Engineer: The target is Actin-binding Rho-activating protein, or a domain of it: MRGKDAHAHIGKEMEELCLVIRNTGKKEQDGQVRITFKQLFDRYVTISNKLVGVLLRARKYGLVDFEGEMLWQGKDDSVVITLFEDKDYPGIS

The starting design is a 92-residue minibinder: MSIEELEELMREILRMLNRGELSDEEILRMFERLRRELEKLMRRIEEEGDSDEEIIQKIRYLIDGIEYWMDEVEERIARRRGRKSRSKKKRR

Predicted complex (target, then binder):
């Protein structure tokens, strides 16, 4: 049985993801930060093996956006992930 | 058995999930089996003594995506059961 706090725990991982994207990606003229999946994947090799799950959850909560139902390493290396800087972390409680 | 075949199976499971072709419980079973096959593959690669870290990380990311979608399906099942046990949606 999945734990009752799974979403709350993943929220901390989403905050970490946003920091990594902000520090590694490129802030563009619209004020949003963009990074390819390949660049982010390379950074996460030494951080965590949960990158794909955290990205999917962050998109669900409106913190990032990218195309596709999944991020397939190799095939999706060039997929752009956009961090929306003007959104507060929504709070999963 | 190969990473490419397991990737394709995951894509097919996601397609079936989105089209509603299988019950949520069947989808969960398929994801659990796929996760086990990916874990077995990862162990075989590690046992070869010449581990390809890039492929191992690819397997880990596939498992991670599987766990996300399993959570989504489980939430859907729980919401359906919770809706049935609640009275009317309108309180006032």
């Amino acid at each position: 049985m999945r734990g009752k706090d799974a979403h709350a725990h993943i929220g901390k991982e989403m905050e970490e993801l946003c920091l990594v994207i902000r520090n590694t990606g490129k802030k563009e003229q619209d004020g949003q930060v963009r990074i390819t999946f390949k660049q982010l994947f390379d950074r996460y090799v030494t951080i965590s093996n949960k990158l794909v799950g955290v990205l999917l959850r962050a998109r669900k909560y409106g913190l990032v956006d990218f195309e596709g139902e999944m991020l397939w390493q190799g095939k999706d290396d060039s997929v752009v992930i956009t961090l929306f800087e003007d959104k507060d972390y929504p709070g999963i409680s | 058995m190969s990473i490419e075949e397991l990737e394709e199976l995951m894509r097919e499971i996601l397609r079936m999930l989105n089209r509603g072709e299988l019950s949520d419980e069947e989808i969960l079973r398929m994801f659990e089996r796929l996760r086990r096959e990916l874990e077995k593959l990862m162990r075989r690669i590690e046992e070869e003594g010449d581990s390809d870290e890039e492929i191992i990380q690819k397997i880990r990311y596939l498992i991670d995506g599987i766990e996300y979608w399993m959570d989504e399906v489980e939430e859907r099942i729980a919401r359906r059961r919770g809706r049935k046990s609640r009275s009317k949606k309108k309180r006032r």

How does it sit?

Analyst: Binder helices 1 and 3 form the interface. Glu7, Met10, Arg11, Leu14 and Leu62 gather around target Trp72. Along helix 3, Tyr61 rests against target Phe41, Asn49, Leu51 and Val52, Tyr68 covers target Leu56 and Arg57, and Glu72 and Glu75 pair with target Lys60. All structures and outcomes here are computed and await experimental confirmation.

Engineer: Would a candidate with R11E, N18L and E72K lose its grip?

Analyst: Yes, its predicted grip loosens greatly, and no reliable pose emerges. In helix 1, Arg11 lies against target Trp72, and Asn18 makes a hydrogen bond to target Glu69 that leucine's side chain cannot. Lys72 would also bring a like charge toward target Lys60. Any of these could matter.

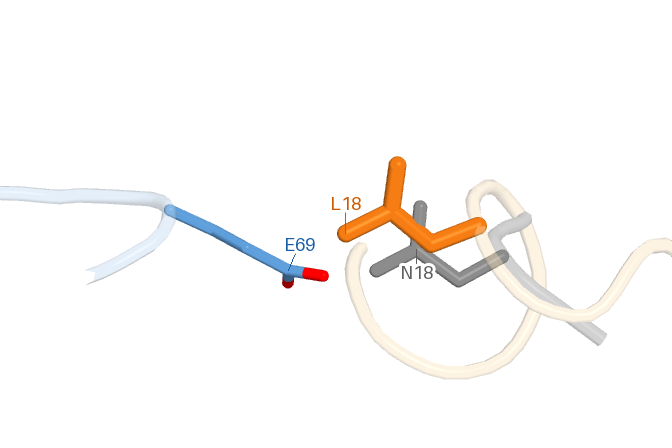
N18L by target Glu69, overlaid on the earlier pose, with the old side chain gray, the new orange and the target blue. Dashes in these pictures mark polar contacts in a single prediction; the text follows the consensus of the predictions, so the two can differ.

Engineer: Verdict on L62D, Y68V and E72K?

Analyst: Predicted to be very detrimental, with no dependable placement. Aspartate puts charge where Leu62 meets target Trp72, valine offers less cover for target Leu56 and Arg57, and lysine forfeits the salt bridge to target Lys60.

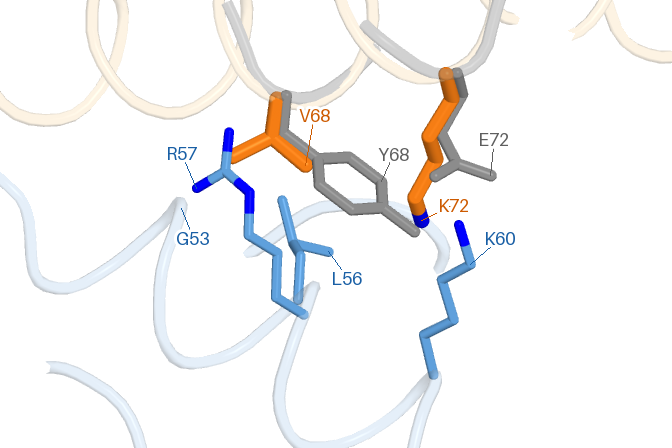
Y68V and E72K on the earlier pose, with target Leu56, Arg57 and Lys60.

Engineer: Up, down or flat for K58R, E74N and E75R?

Analyst: About flat in the prediction, so the template stays. Arg58 loses lysine's contact with target Gln73, while binder position 74 has no steady partner either way. Arg75 trades a salt bridge for a like charge near target Lys60, suggesting that this bridge is dispensable here.

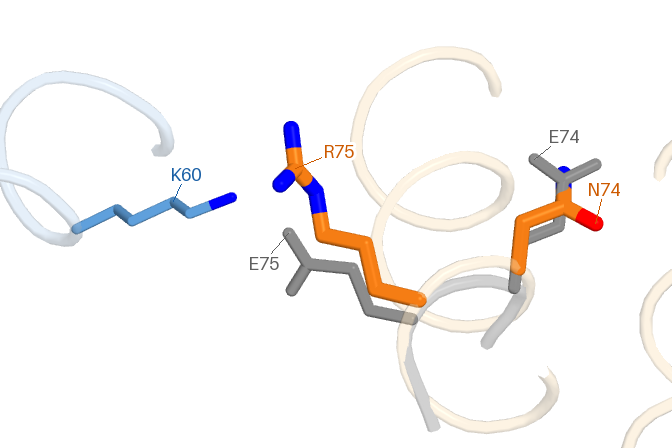
E75R and E74N with target Lys60, the old binder overlaid on the new pose.

Engineer: In what direction would L14V, Y68W and D71N move binding?

Analyst: Sharply downward, as modelled. Val14 touches target Glu69 instead of Trp72. The bulkier Trp68 keeps target Leu56 and hydrogen-bonds to Gly53's backbone, but leaves Arg57. Binder position 71 remains without a steady contact. Binder Arg60 and Tyr61 both lose target Asn49, so the fit may be disturbed more widely.

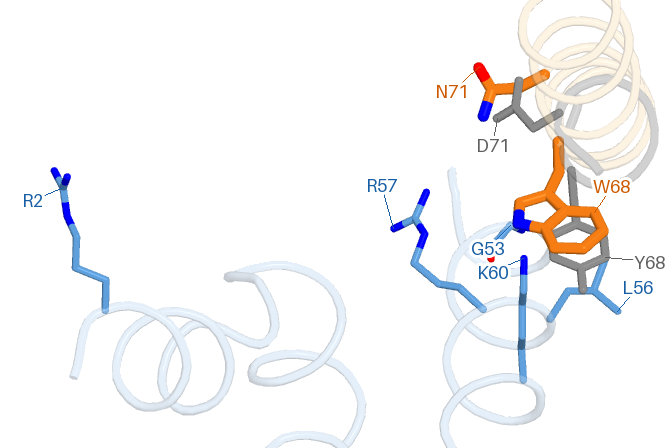
Y68W and D71N with target Gly53, Leu56, Arg57 and Lys60.

Engineer: Determine whether binding rises after Q57N, D64Y and E67Q.

Analyst: Yes, predicted binding rises, and this becomes the template. Tyr64 gives up aspartate's hydrogen bond to the target Gly53 backbone but lies against Asn49 as well as Lys50. Binder Tyr61 leaves target Leu51, gaining Met70, Gln73 and a hydrogen bond to Leu71's backbone. Asn57 only grazes the target and Gln67 has no steady contact. The new packing may help, though no replacement is isolated.

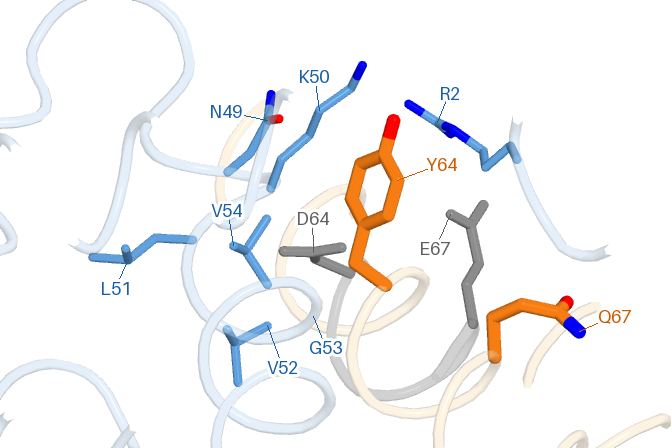
D64Y and E67Q with target Asn49, Lys50 and Gly53.

Engineer: I'd welcome your opinion on whether L14K and R60M push affinity up or down.

Analyst: Far down, by prediction, with no trustworthy pose. Lysine puts charge where Leu14 offers a hydrophobic surface to target Trp72. Methionine removes the polar tip of binder Arg60, which lies against target Asn49.

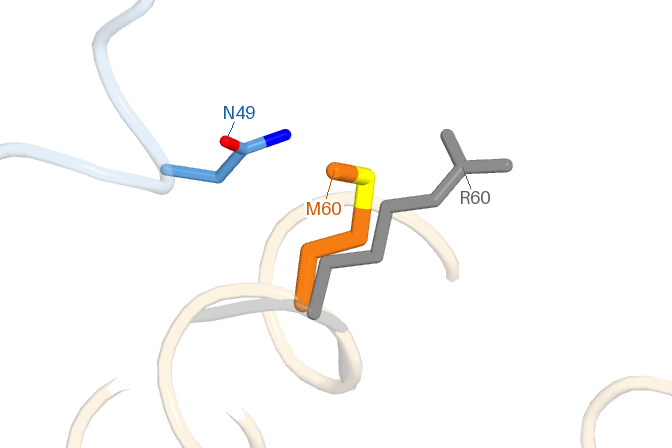
R60M beside target Asn49, placed on the earlier pose.

Engineer: Would R11M with E75K weaken the grip?

Analyst: Yes, the expected grip is much weaker and the pose uncertain. Methionine replaces the arginine against target Trp72, and lysine removes a salt bridge to target Lys60. Since an earlier candidate tolerates positive charge at binder position 75, I suspect the loss of Arg11.

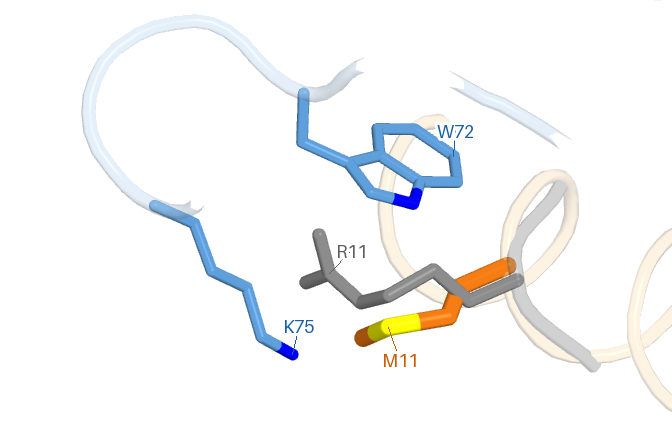
R11M on the earlier pose, with target Trp72 and Lys75.

Engineer: Your verdict on M10Y and N57T?

Analyst: Strongly detrimental in the model, which finds no convincing pose. Flexible binder Met10 fits against target Met70 and Trp72, where a rigid ring might crowd. Binder Asn57 only brushes target Asn49, but threonine suits helices poorly and could contribute.

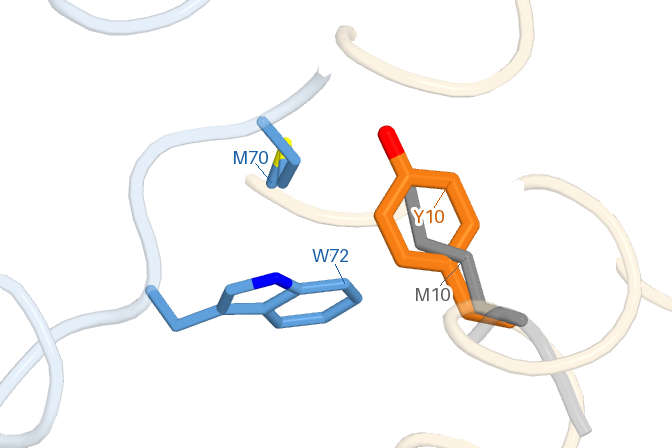
M10Y with target Met70 and Trp72, set on the earlier pose.

Engineer: R11A and R60Y: up, down or flat?

Analyst: Well down, as computed. Ala11 scarcely reaches target Trp72, and binder Leu14 loses that ring too. Tyr60 keeps arginine's contact with target Asn49. Arg11's long side chain may be worth having despite the like charge of nearby target Lys75.

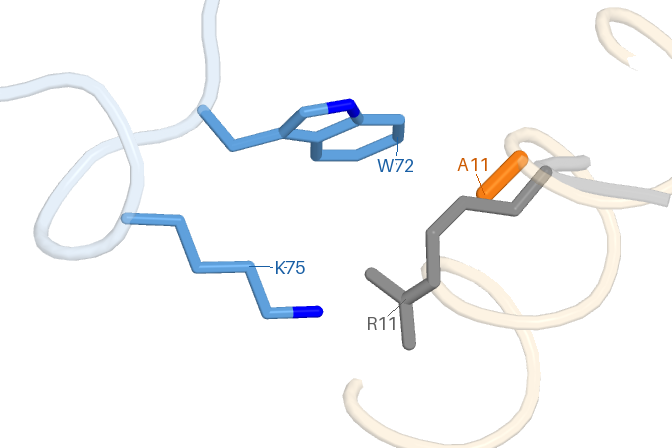
R11A with target Trp72 and Lys75.

Engineer: Which way would N18H and W69N move binding?

Analyst: Steeply downward in the prediction, without a settled pose. Binder Asn18 and Trp69 both lie against target Glu69, and the tryptophan hydrogen-bonds to its backbone. The much shorter Asn69 probably cannot reproduce that fit, though His18 may share responsibility.

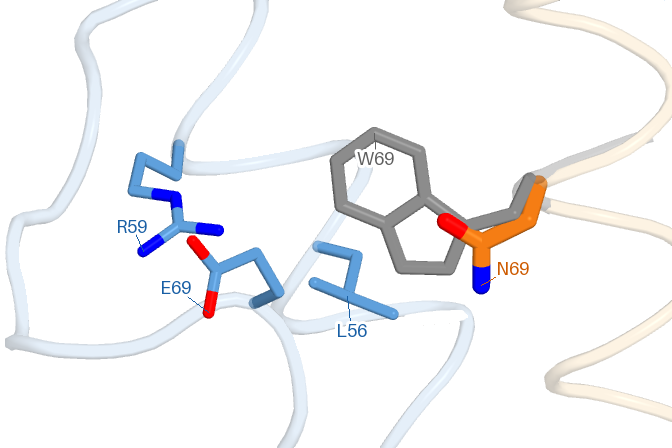
W69N superimposed on the earlier pose, with target Leu56, Arg59 and Glu69.

Engineer: Does binding rise after R11A, L62N and Y68F?

Analyst: No, predicted binding falls heavily, and the pose shifts. Ala11 and binder Leu14 lose target Trp72. Asn62 still touches it, but is more polar than leucine. Phe68 keeps target Leu56 and Arg57 and adds Lys60, while binder Lys58 gains target Trp72 and Gln73. Weaker hydrophobic cover on the tryptophan may outweigh those additions.

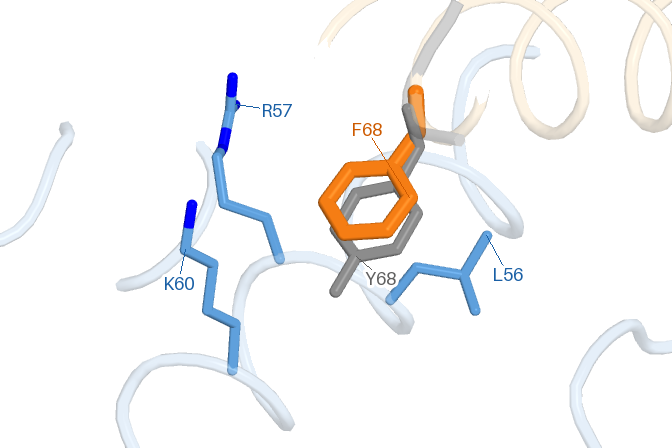
Y68F with target Leu56, Arg57 and Lys60.

Engineer: In your opinion, do K40A and K58W push affinity up or down?

Analyst: Up, according to the prediction, and both carry forward. Lys58 has no steady partner in the template, whereas Trp58 lays its broad ring against target Trp72 and Gln73. That plausibly offsets binder Leu14 losing Trp72 and Tyr61 losing Gln73. Position 40, in binder helix 2, has no steady target contact before or after, although an indirect effect is possible.

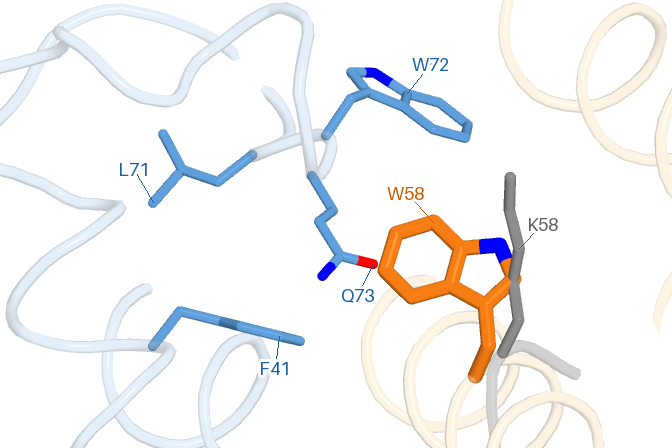
K58W with target Phe41, Trp72 and Gln73.

Engineer: Would R11L, R60W and E72K cost it grip?

Analyst: Yes, the modelled grip loosens severely, in a different pose. Leu11 moves from target Trp72 to Lys60, and Trp60 from target Asn49 to Ile10. Lys72 has no salt bridge and merely skims target Phe84 and Glu85. The new contacts appear to be poor substitutes.

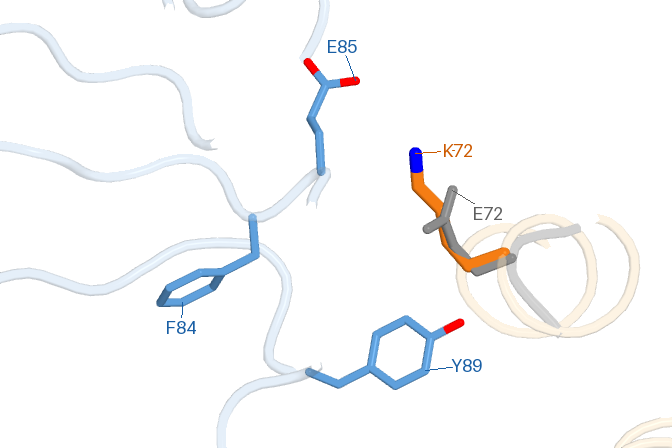
E72K with target Phe84, Glu85 and Tyr89, the old binder overlaid on the new pose.

Engineer: Verdict on Y61N, Y64S and Y68F?

Analyst: Predicted to be beneficial, making this the template. Asn61 keeps target Phe41 and Val52, gives up Met70 and Leu71, and hydrogen-bonds to the backbone of Asn49, Leu51 and Val52. Ser64 loses target Asn49, keeps Lys50 and restores the hydrogen bond to Gly53's backbone. Phe68 adds target Lys60, and binder Trp58 now reaches target Phe41. Small polar residues seem to suit this exposed backbone, but the credit belongs to the combination.

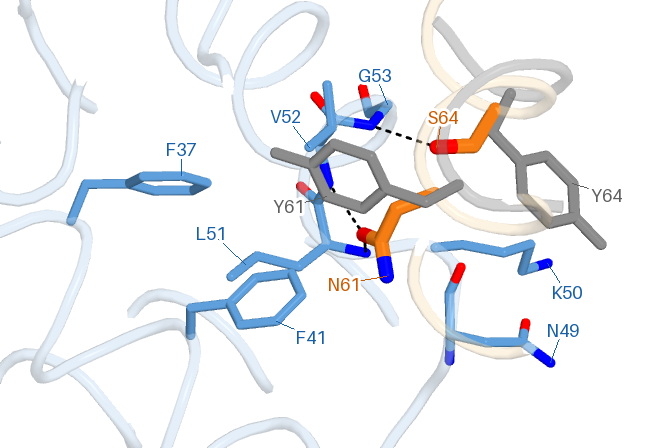
Y61N and Y64S with target Phe41, Asn49, Lys50, Leu51, Val52 and Gly53.

Engineer: Up, down or flat with S64A, E72A and E75Q?

Analyst: Far down, computationally, with no secure pose. Alanine lacks Ser64's hydroxyl near the target Gly53 backbone, and the other replacements neutralize both glutamates paired with target Lys60. Losing these polar interactions together may be too much.

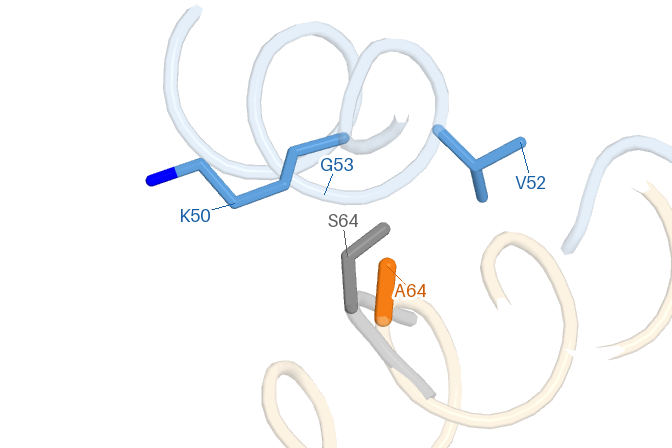
S64A on the earlier pose, with target Lys50, Val52 and Gly53.

Engineer: Where would F68L and E75K take binding?

Analyst: A long way downward, as predicted, leaving the pose unresolved. Leucine lacks the flat ring that Phe68 spreads across target Leu56, Arg57 and Lys60. Binder Lys75 also removes a salt bridge, but the earlier tolerance of arginine there makes the ring my stronger suspect.

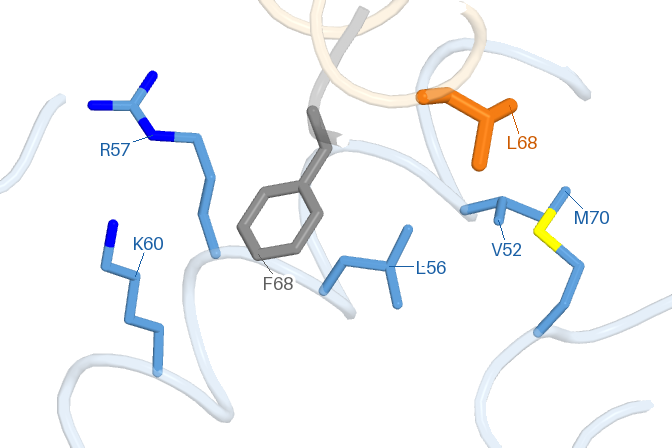
F68L with target Leu56, Arg57 and Lys60.

Engineer: Which design is best overall?

Analyst: The template carrying K40A, Q57N, K58W, Y61N, D64S, E67Q and Y68F relative to the start. It is predicted to bind far better, with a confidently modelled interface.

Its sequence is: MSIEELEELMREILRMLNRGELSDEEILRMFERLRRELEALMRRIEEEGDSDEEIINWIRNLISGIQFWMDEVEERIARRRGRKSRSKKKRR

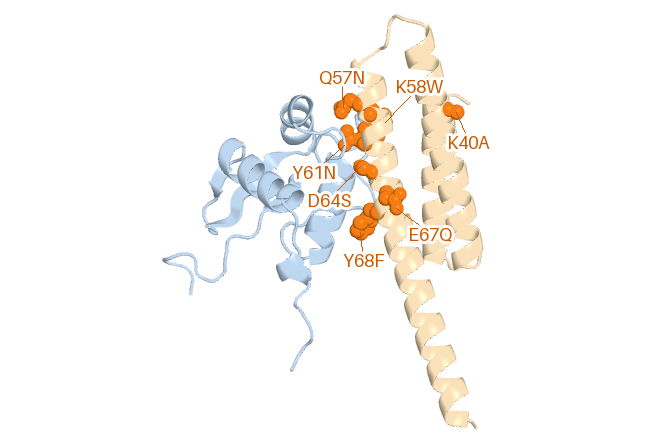
The final complex, target pale blue and binder pale orange, with side chains that differ from the start as orange spheres.

Engineer: What does this target want from a binder?

Analyst: The predictions favor enclosing target Trp72 with binder Met10, Arg11, Trp58 and Leu62, which supply long, hydrophobic or aromatic surfaces. Along target Asn49 to Gly53, they favor small hydrogen-bonding side chains, Asn61 and Ser64, with Arg60 alongside. Binder Phe68 provides a ring over target Leu56, Arg57 and Lys60, while Asn18 and Trp69 hydrogen-bond to target Glu69. Binder Glu72 complements target Lys60, with Glu75 apparently less critical.

They disfavor candidates that replace binder Arg11, put charge at 14 or 62, shrink 69, drop the ring at 68 or remove the negative charge at 72. Because the replacements come in groups, each preference remains an inference.